The target is a VRR-NUC domain-containing protein from Bacteroidales.

Target sequence: MAFAESFTQQSCVTWFNTKYPSLNGMLFAVPNDGKRTMKMIRTNTGYKTICVGGSRKKAEGLVAGVSDLILLVPRGRFGSLCIEIKTKTGRQSPCQKEWQKKTEIAGNKYVICRDIETFIEEVENYLGKCE

Starting minibinder: MSRRSRDETEETRERLAKAGGELRGEDPEIDEKIIKKLIKNVKRQIKEVKKYLASSDGKDDEEREEFEEFLEELKDMLKVNQRLVKKYRKKRQ

Predicted complex (target, then binder):
Amino acid sequence: MAFAESFTQQSCVTWFNTKYPSLNGMLFAVPNDGKRTMKMIRTNTGYKTICVGGSRKKAEGLVAGVSDLILLVPRGRFGSLCIEIKTKTGRQSPCQKEWQKKTEIAGNKYVICRDIETFIEEVENYLGKCE
Amino acid sequence: MSRRSRDETEETRERLAKAGGELRGEDPEIDEKIIKKLIKNVKRQIKEVKKYLASSDGKDDEEREEFEEFLEELKDMLKVNQRLVKKYRKKRQ
Repeated sequence: MAFAESFTQQSCVTWFNTKYPSLNGMLFAVPNDGKRTMKMIRTNTGYKTICVGGSRKKAEGLVAGVSDLILLVPRGRFGSLCIEIKTKTGRQSPCQKEWQKKTEIAGNKYVICRDIETFIEEVENYLGKCE
Repeated sequence: MSRRSRDETEETRERLAKAGGELRGEDPEIDEKIIKKLIKNVKRQIKEVKKYLASSDGKDDEEREEFEEFLEELKDMLKVNQRLVKKYRKKRQ
């Protein structure tokens, strides 16, 4: 995840947890399965772990393309709000597009947020509208 | 299908609905305070990135360019947050 996407996501989570303390824990991050490398340089840990991330993590249920955040609160016809954080120019990967289609068919809402303002609007619309 | 206590399920549903409704209520004071906190965080990050770029000898061009891009994005985020603060202030007045 790019530095700016990470910082935007941190701001979004800070905003949500501050404004909706009764919902703490209901907005959560989903780890990116692309983070497969624990390239521990020998300096800090004194050992090197073979990166086995891809196959083992998939066997444990890791799914490529899952949104960065999920708000697991049902509203109206939707079971959850899935939120992808992108920079101004960031694009969905093919895996992200496929997952979006699947999660929408499964009855969830999917949005792409490129700044804190859009994130606030989408979350407030979702939580405030029963439909 | 075993029947759960309707009071417990309904109480939980009401709590979740109140959380959404409470925050959907127009309270520009709480919104302004949150965004001001985010502005402080963005400004702090800008300072740190500027310090890193200014004090680091031996950075390669790729690393420097990556942090310069991050700095520009942080400046844009600051502008968005500052606009939001003004928006919420107007709603209070």

All structures and binding effects here are computed estimates that only experiments could confirm.

Round 1 makes F70M+L84M+Y88F, which seems to strongly disfavor complex formation relative to the starting design. All three sites lie in the binder's third helix: F70 rests against target F3, A4 and F7, L84 leans on target E117, and Y88 grazes target I120. The variant cannot be placed reliably on the target. Losing a ring beside two target phenylalanines is a plausible cause, but the swaps cannot be separated. The starting design remains the working design.

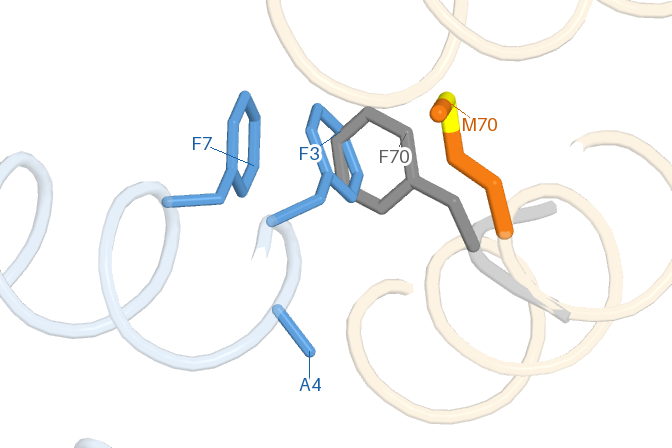
F70M beside target F3, A4 and F7, with the old side chain gray, the new one orange and target residues blue. Each close-up shows one of several predicted models, with close polar atoms joined by dashes; the text counts only contacts that most of the models share.

In round 2, N81I leaves the predicted hold on the target far looser than the working design's. Binder N81, in helix 3, only brushes target I116. Isoleucine might seem a natural partner there, yet no dependable complex emerges. So light a contact does not explain the drop, and the swap is discarded.

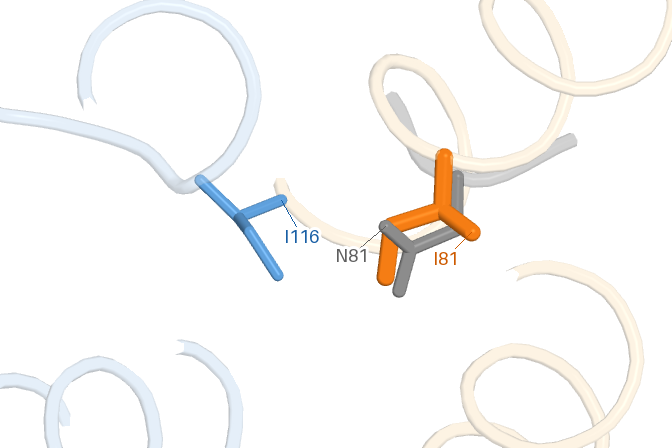
N81I beside target I116.

Round 3 introduces L38I, which greatly decreases predicted affinity. In binder helix 2, L38 lies against target S11, T14 and I116, while isoleucine keeps only S11. Binder D31 gains contacts with target W15 and K19, and binder V80 with target D115, without making up the loss. Isoleucine branches closer to the backbone and probably cannot span this site as leucine does, so L38 stays.

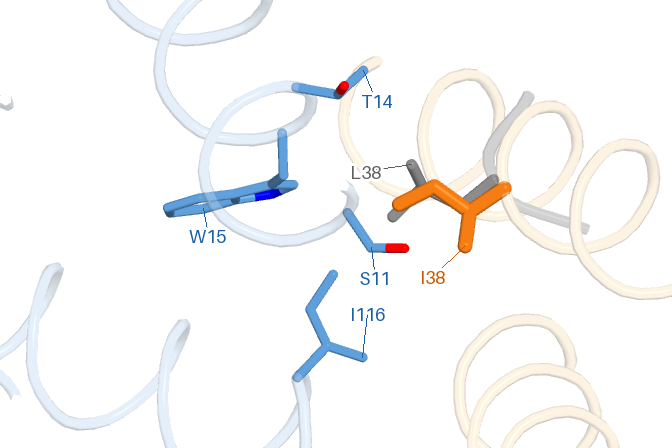
L38I among target S11, T14, W15 and I116.

Round 4 alters the binder by R24M+F67I+F70V, and its modelled grip loosens sharply. Binder R24, in a loop, touches target G128 and hydrogen bonds to its backbone, which methionine's side chain cannot do in the same way. In helix 3, F67 meets target F3, and F70 meets F3, A4 and F7. The variant has no trustworthy placement. Shrinking both rings may strip this hydrophobic patch of its cover, though no single swap can be blamed. None is kept.

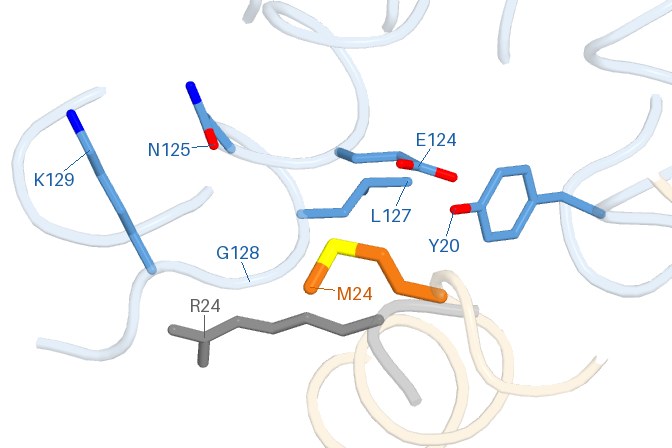
R24M near target Y20, E124, L127 and G128.

In round 5, predicted affinity following M77V falls far below that of the working design. Binder M77 reaches from helix 3 to target A4 and F7, and with valine the model settles on no clear complex. The site probably needs methionine's length and flexibility, and valine is also a poorer helix former. M77 stays.

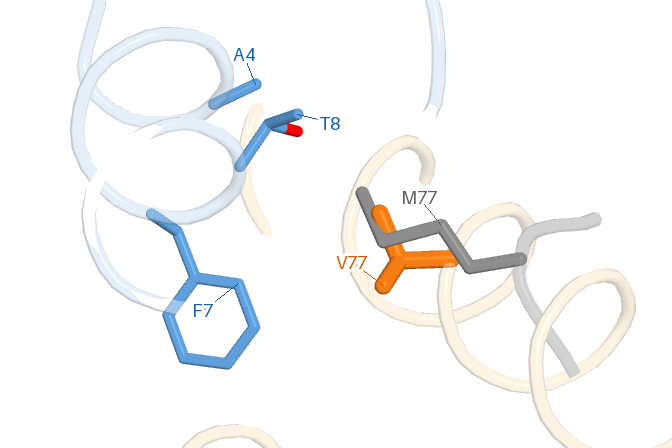
M77V beside target A4, F7 and T8.

Round 6 tries D31L+E66A+F70V, which seems to weigh heavily against complex formation. Leucine cannot make the salt bridge from binder D31, in helix 2, to target K19, although it removes a like charge near target E124. In helix 3, E66A shortens a side chain lying against target F3, and F70V again removes the ring by F3, A4 and F7. Any of these could contribute to the lack of a reliable bound structure, and the set is dropped.

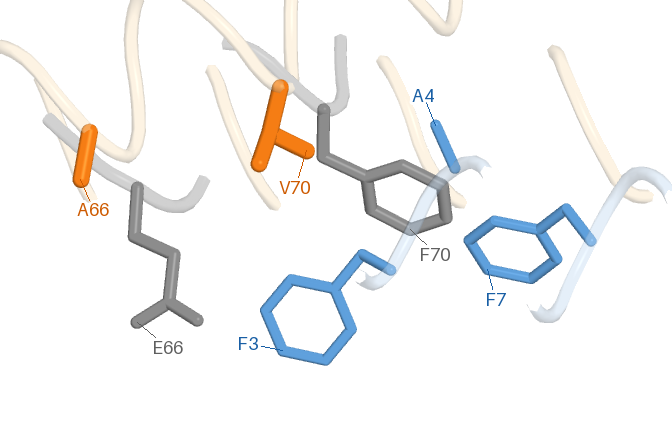
F70V and E66A beside target F3, A4 and F7.

In round 7, L38E+V42I+E73D leaves the computed hold much looser. Binder E38 touches and hydrogen bonds to target S11 but gives up leucine's contacts with T14 and I116. Binder I42 still meets target F7, and D73 still meets target A4, while the binder's loop residue L23 loses target K19. The shrunken footprint at position 38 echoes round 3 and suggests that a hydrogen bond is a poor trade for leucine's fit, although the other swaps may share the blame. The working design is unchanged.

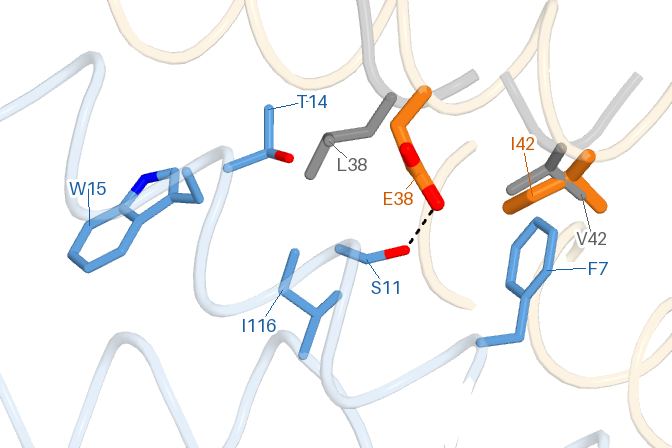
L38E and V42I with target F7, S11, T14, W15 and I116.

Round 8 introduces I35M+N41D+F70Y, which increases predicted affinity. In binder helix 2, M35 skims target W15 and I120 as isoleucine did, and D41 remains at the fringe of target F7. Binder Y70 keeps an aromatic ring against target F3 and A4 but loses F7. Elsewhere, binder K37 gains target T14, and L38 loses target I116. These shifts do not clearly explain the gain, and no one swap can take the credit. All three enter the working design.

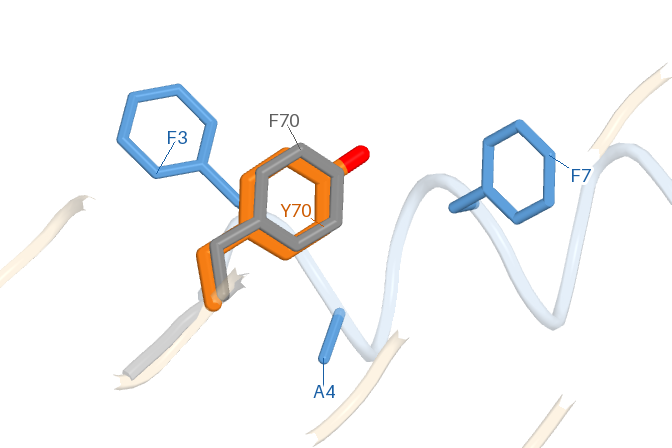
F70Y beside target F3, A4 and F7.

Round 9 alters the binder by G20M+K37A+V42A, and its predicted grip becomes far weaker. Binder G20, in helix 1, sits just within reach of target Y20, where methionine adds bulk that may not fit. The alanines trim helix 2 side chains that rest on the target, K37 on T14 and V42 on F7. With no credible complex to inspect, crowding and lost packing both remain possible causes. The swaps are set aside.

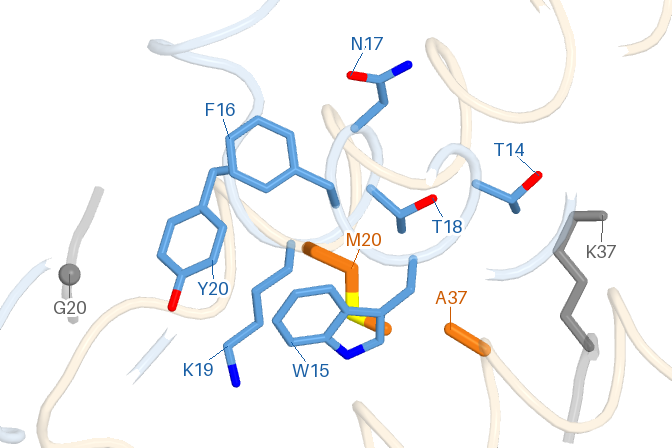
G20M and K37A along target T14 to Y20, with the variant overlaid on the earlier design's pose.

In round 10, computed affinity following D31Q drops steeply from that of the working design, and the binder's position becomes uncertain. Glutamine stays polar but is longer and uncharged, so it cannot reproduce the salt bridge to target K19. As with leucine in round 6, removing the like charge near target E124 brings no rescue. The pairing with K19 probably matters more than that repulsion, and binder D31 stays.

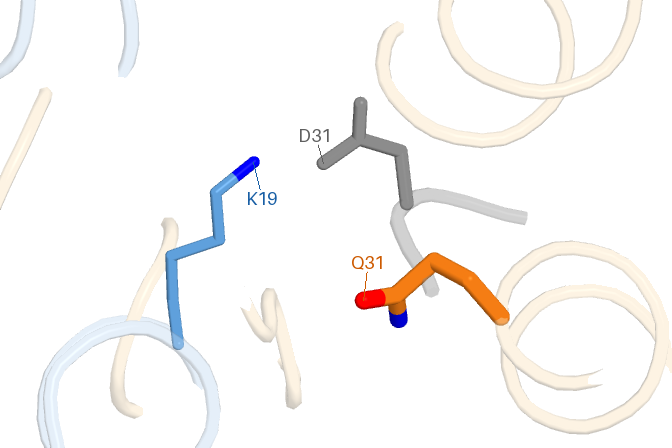
D31Q beside target K19, with the variant overlaid on the earlier design's pose.

Round 11 makes A19V+L23R+I34H, which seems to strongly disfavor the complex. Binder A19, in helix 1, fits against target L23. The binder's own L23, in the loop, lies on target K19 and P21, and binder I34, in helix 2, covers target W15, T18 and K19. The variant finds no convincing bound arrangement. Valine may crowd its site, arginine may repel K19, and histidine may be too polar beside W15, but these effects are not isolated. None is retained.

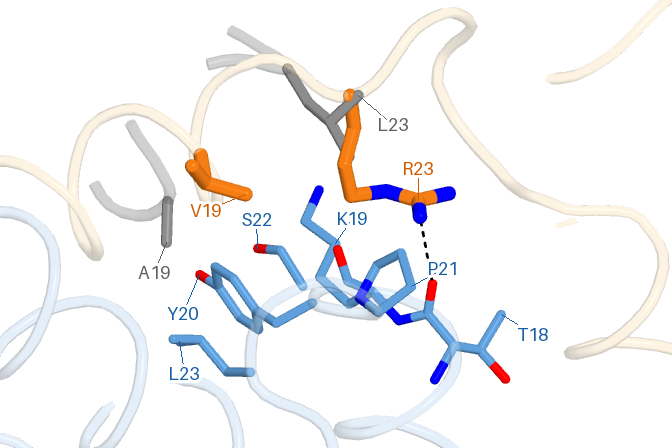
A19V and L23R along target T18 to L23.

In round 12, E22R+D41N+V42A leaves the predicted hold looser than the working design's. Binder loop position 22 has no lasting target contact with either charge. Position 41, back to asparagine, still just grazes target F7, and A42 still meets that ring with a smaller side chain. Binder A19 loses target L23. Thinner packing against F7 is one possible cause among these changes, and the swaps are not adopted.

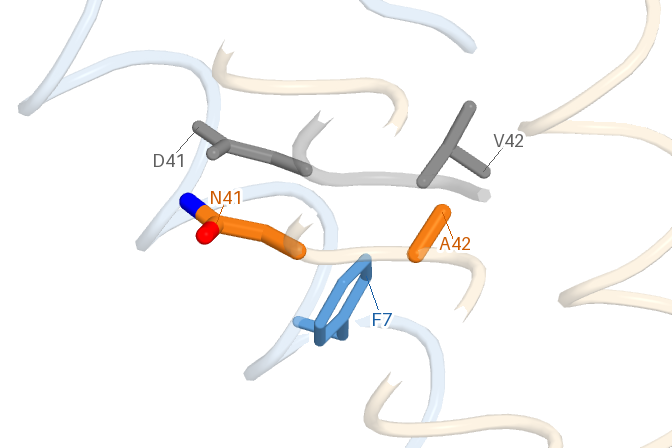
V42A and D41N beside target F7.

Round 13 introduces M35W+D41M+L74F, which sharply decreases predicted affinity. Each new side chain touches more of the target. Binder W35 meets W15, I116 and I120, M41 meets F7, Q10 and T14, and F74, in helix 3, adds F3 and A4 to leucine's F7. Binder L16, R24 and V80 also gain contacts, and D31 no longer sits near target E124. However, binder E73 and M77 both lose target A4. The added bulk may push helix 3 out of its seat, so a wider footprint need not mean a better fit. The working design stands.

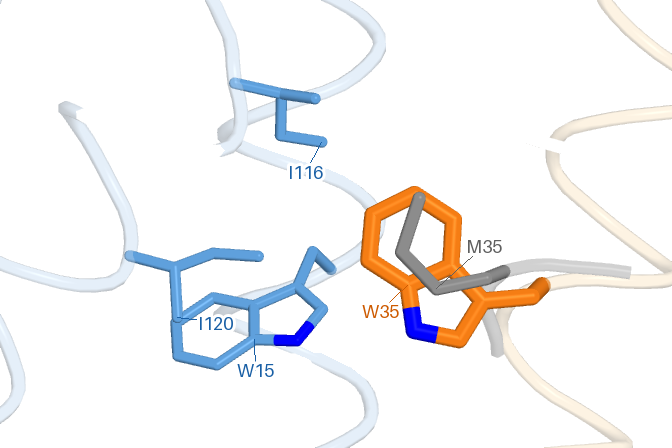
M35W among target W15, I116 and I120.

Round 14 alters the binder by Q45A, and its modelled grip tightens. Position 45, in helix 2, touches target F7 both before and after, so the contacts alone do not explain the gain. Alanine favors helices and offers the ring a small nonpolar surface, which may suit it better than a flexible, polar glutamine. Q45A joins the working design.

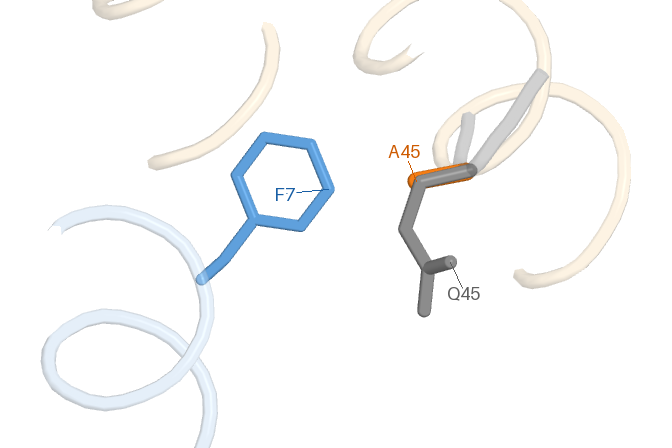
Q45A beside target F7.

In round 15, predicted affinity following M77V, now made in the updated working design, decreases greatly. This time the contacts can be read: binder V77 keeps target F7 but loses A4. Together with round 5, this suggests that valine is too short to bridge the two. Methionine is retained.

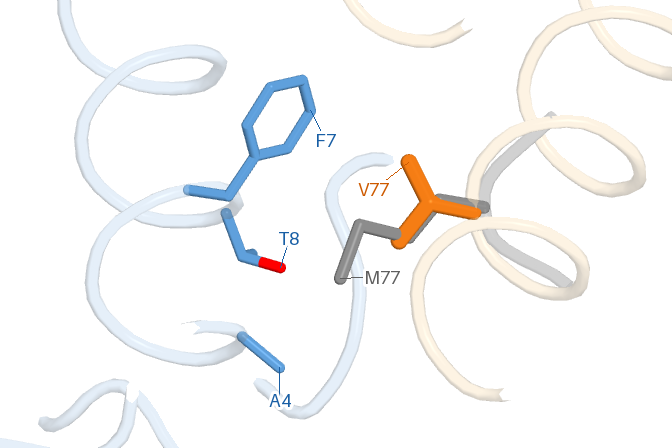
M77V with target A4, F7 and T8.

Round 16 tries M1S, which seems to leave complex formation essentially unaffected. The binder's first residue lies outside the helices and makes no persistent target contact as either methionine or serine, so little effect is expected. The swap is not carried forward.

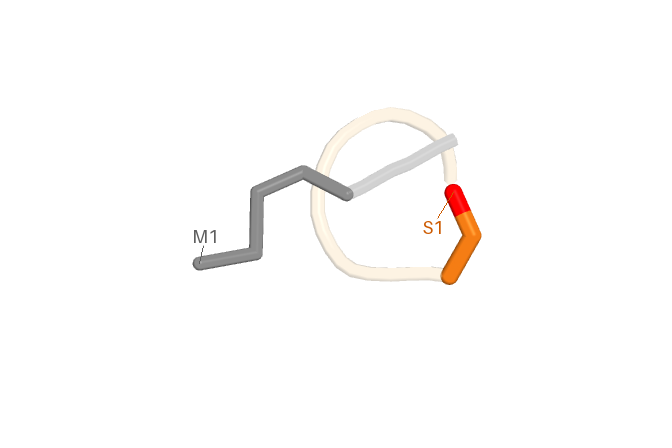
M1S with the old binder overlaid on the new pose and no target residue close enough to draw.

In round 17, V42A leaves the computed hold looser than the working design's. Binder A42 still touches target F7, but having lost two methyl groups it probably fills the space less well. This swap alone is enough to hurt, so it may have contributed in rounds 9 and 12. Alanine thus suits position 45 but not 42, although both face the same ring. V42 stays.

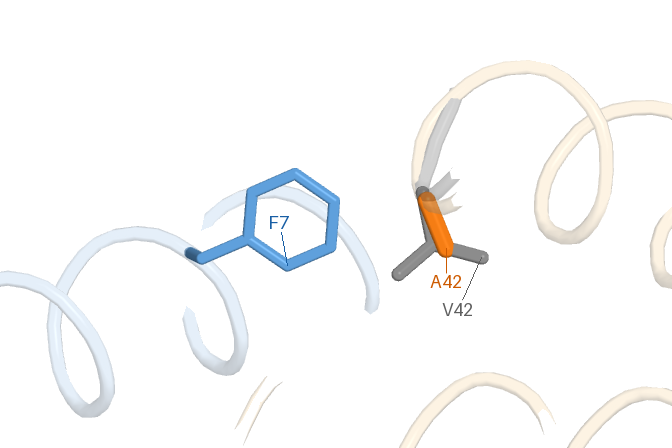
V42A beside target F7.

The best design overall is the one from round 14, carrying I35M+N41D+Q45A+F70Y. It is predicted to bind better than the starting design, and its interface is modelled with confidence.

Final sequence: MSRRSRDETEETRERLAKAGGELRGEDPEIDEKIMKKLIKDVKRAIKEVKKYLASSDGKDDEEREEFEEYLEELKDMLKVNQRLVKKYRKKRQ

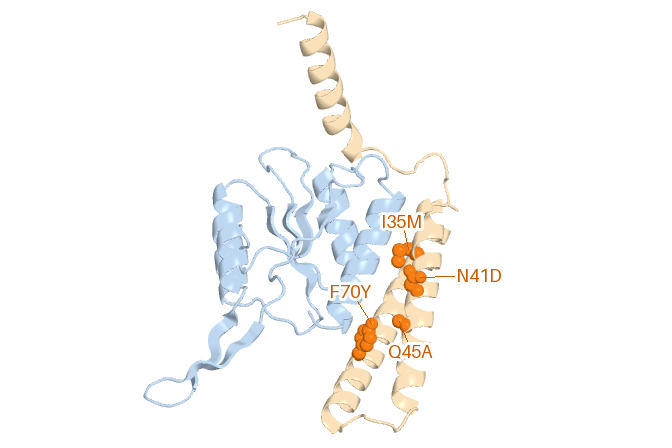
The whole final complex, with the target pale blue, the binder pale orange and side chains that differ from the start as orange spheres.

The predictions favor a binder that closely covers the target's N-terminal helix. Around target F3, A4 and F7, they favor a long, flexible methionine at binder position 77, valine at 42 and a small alanine at 45. The best design also keeps L74 and aromatic rings at 67 and 70, though those positions were changed only in combinations. Farther along, leucine at 38 suits target S11 and T14, hydrophobic I34 covers W15, T18 and K19, and a negative charge at 31 pairs with K19. Salt bridges from binder D76 to target K88 and from binder R83 to target E117 are present in both the starting and final models but were not tested.

The predictions argue against neutralizing D31, shortening the side chains at 42 or 77, and replacing L38 or N81 with isoleucine. They also disfavor enlarging 35, 41 and 74 together, even though that adds contacts.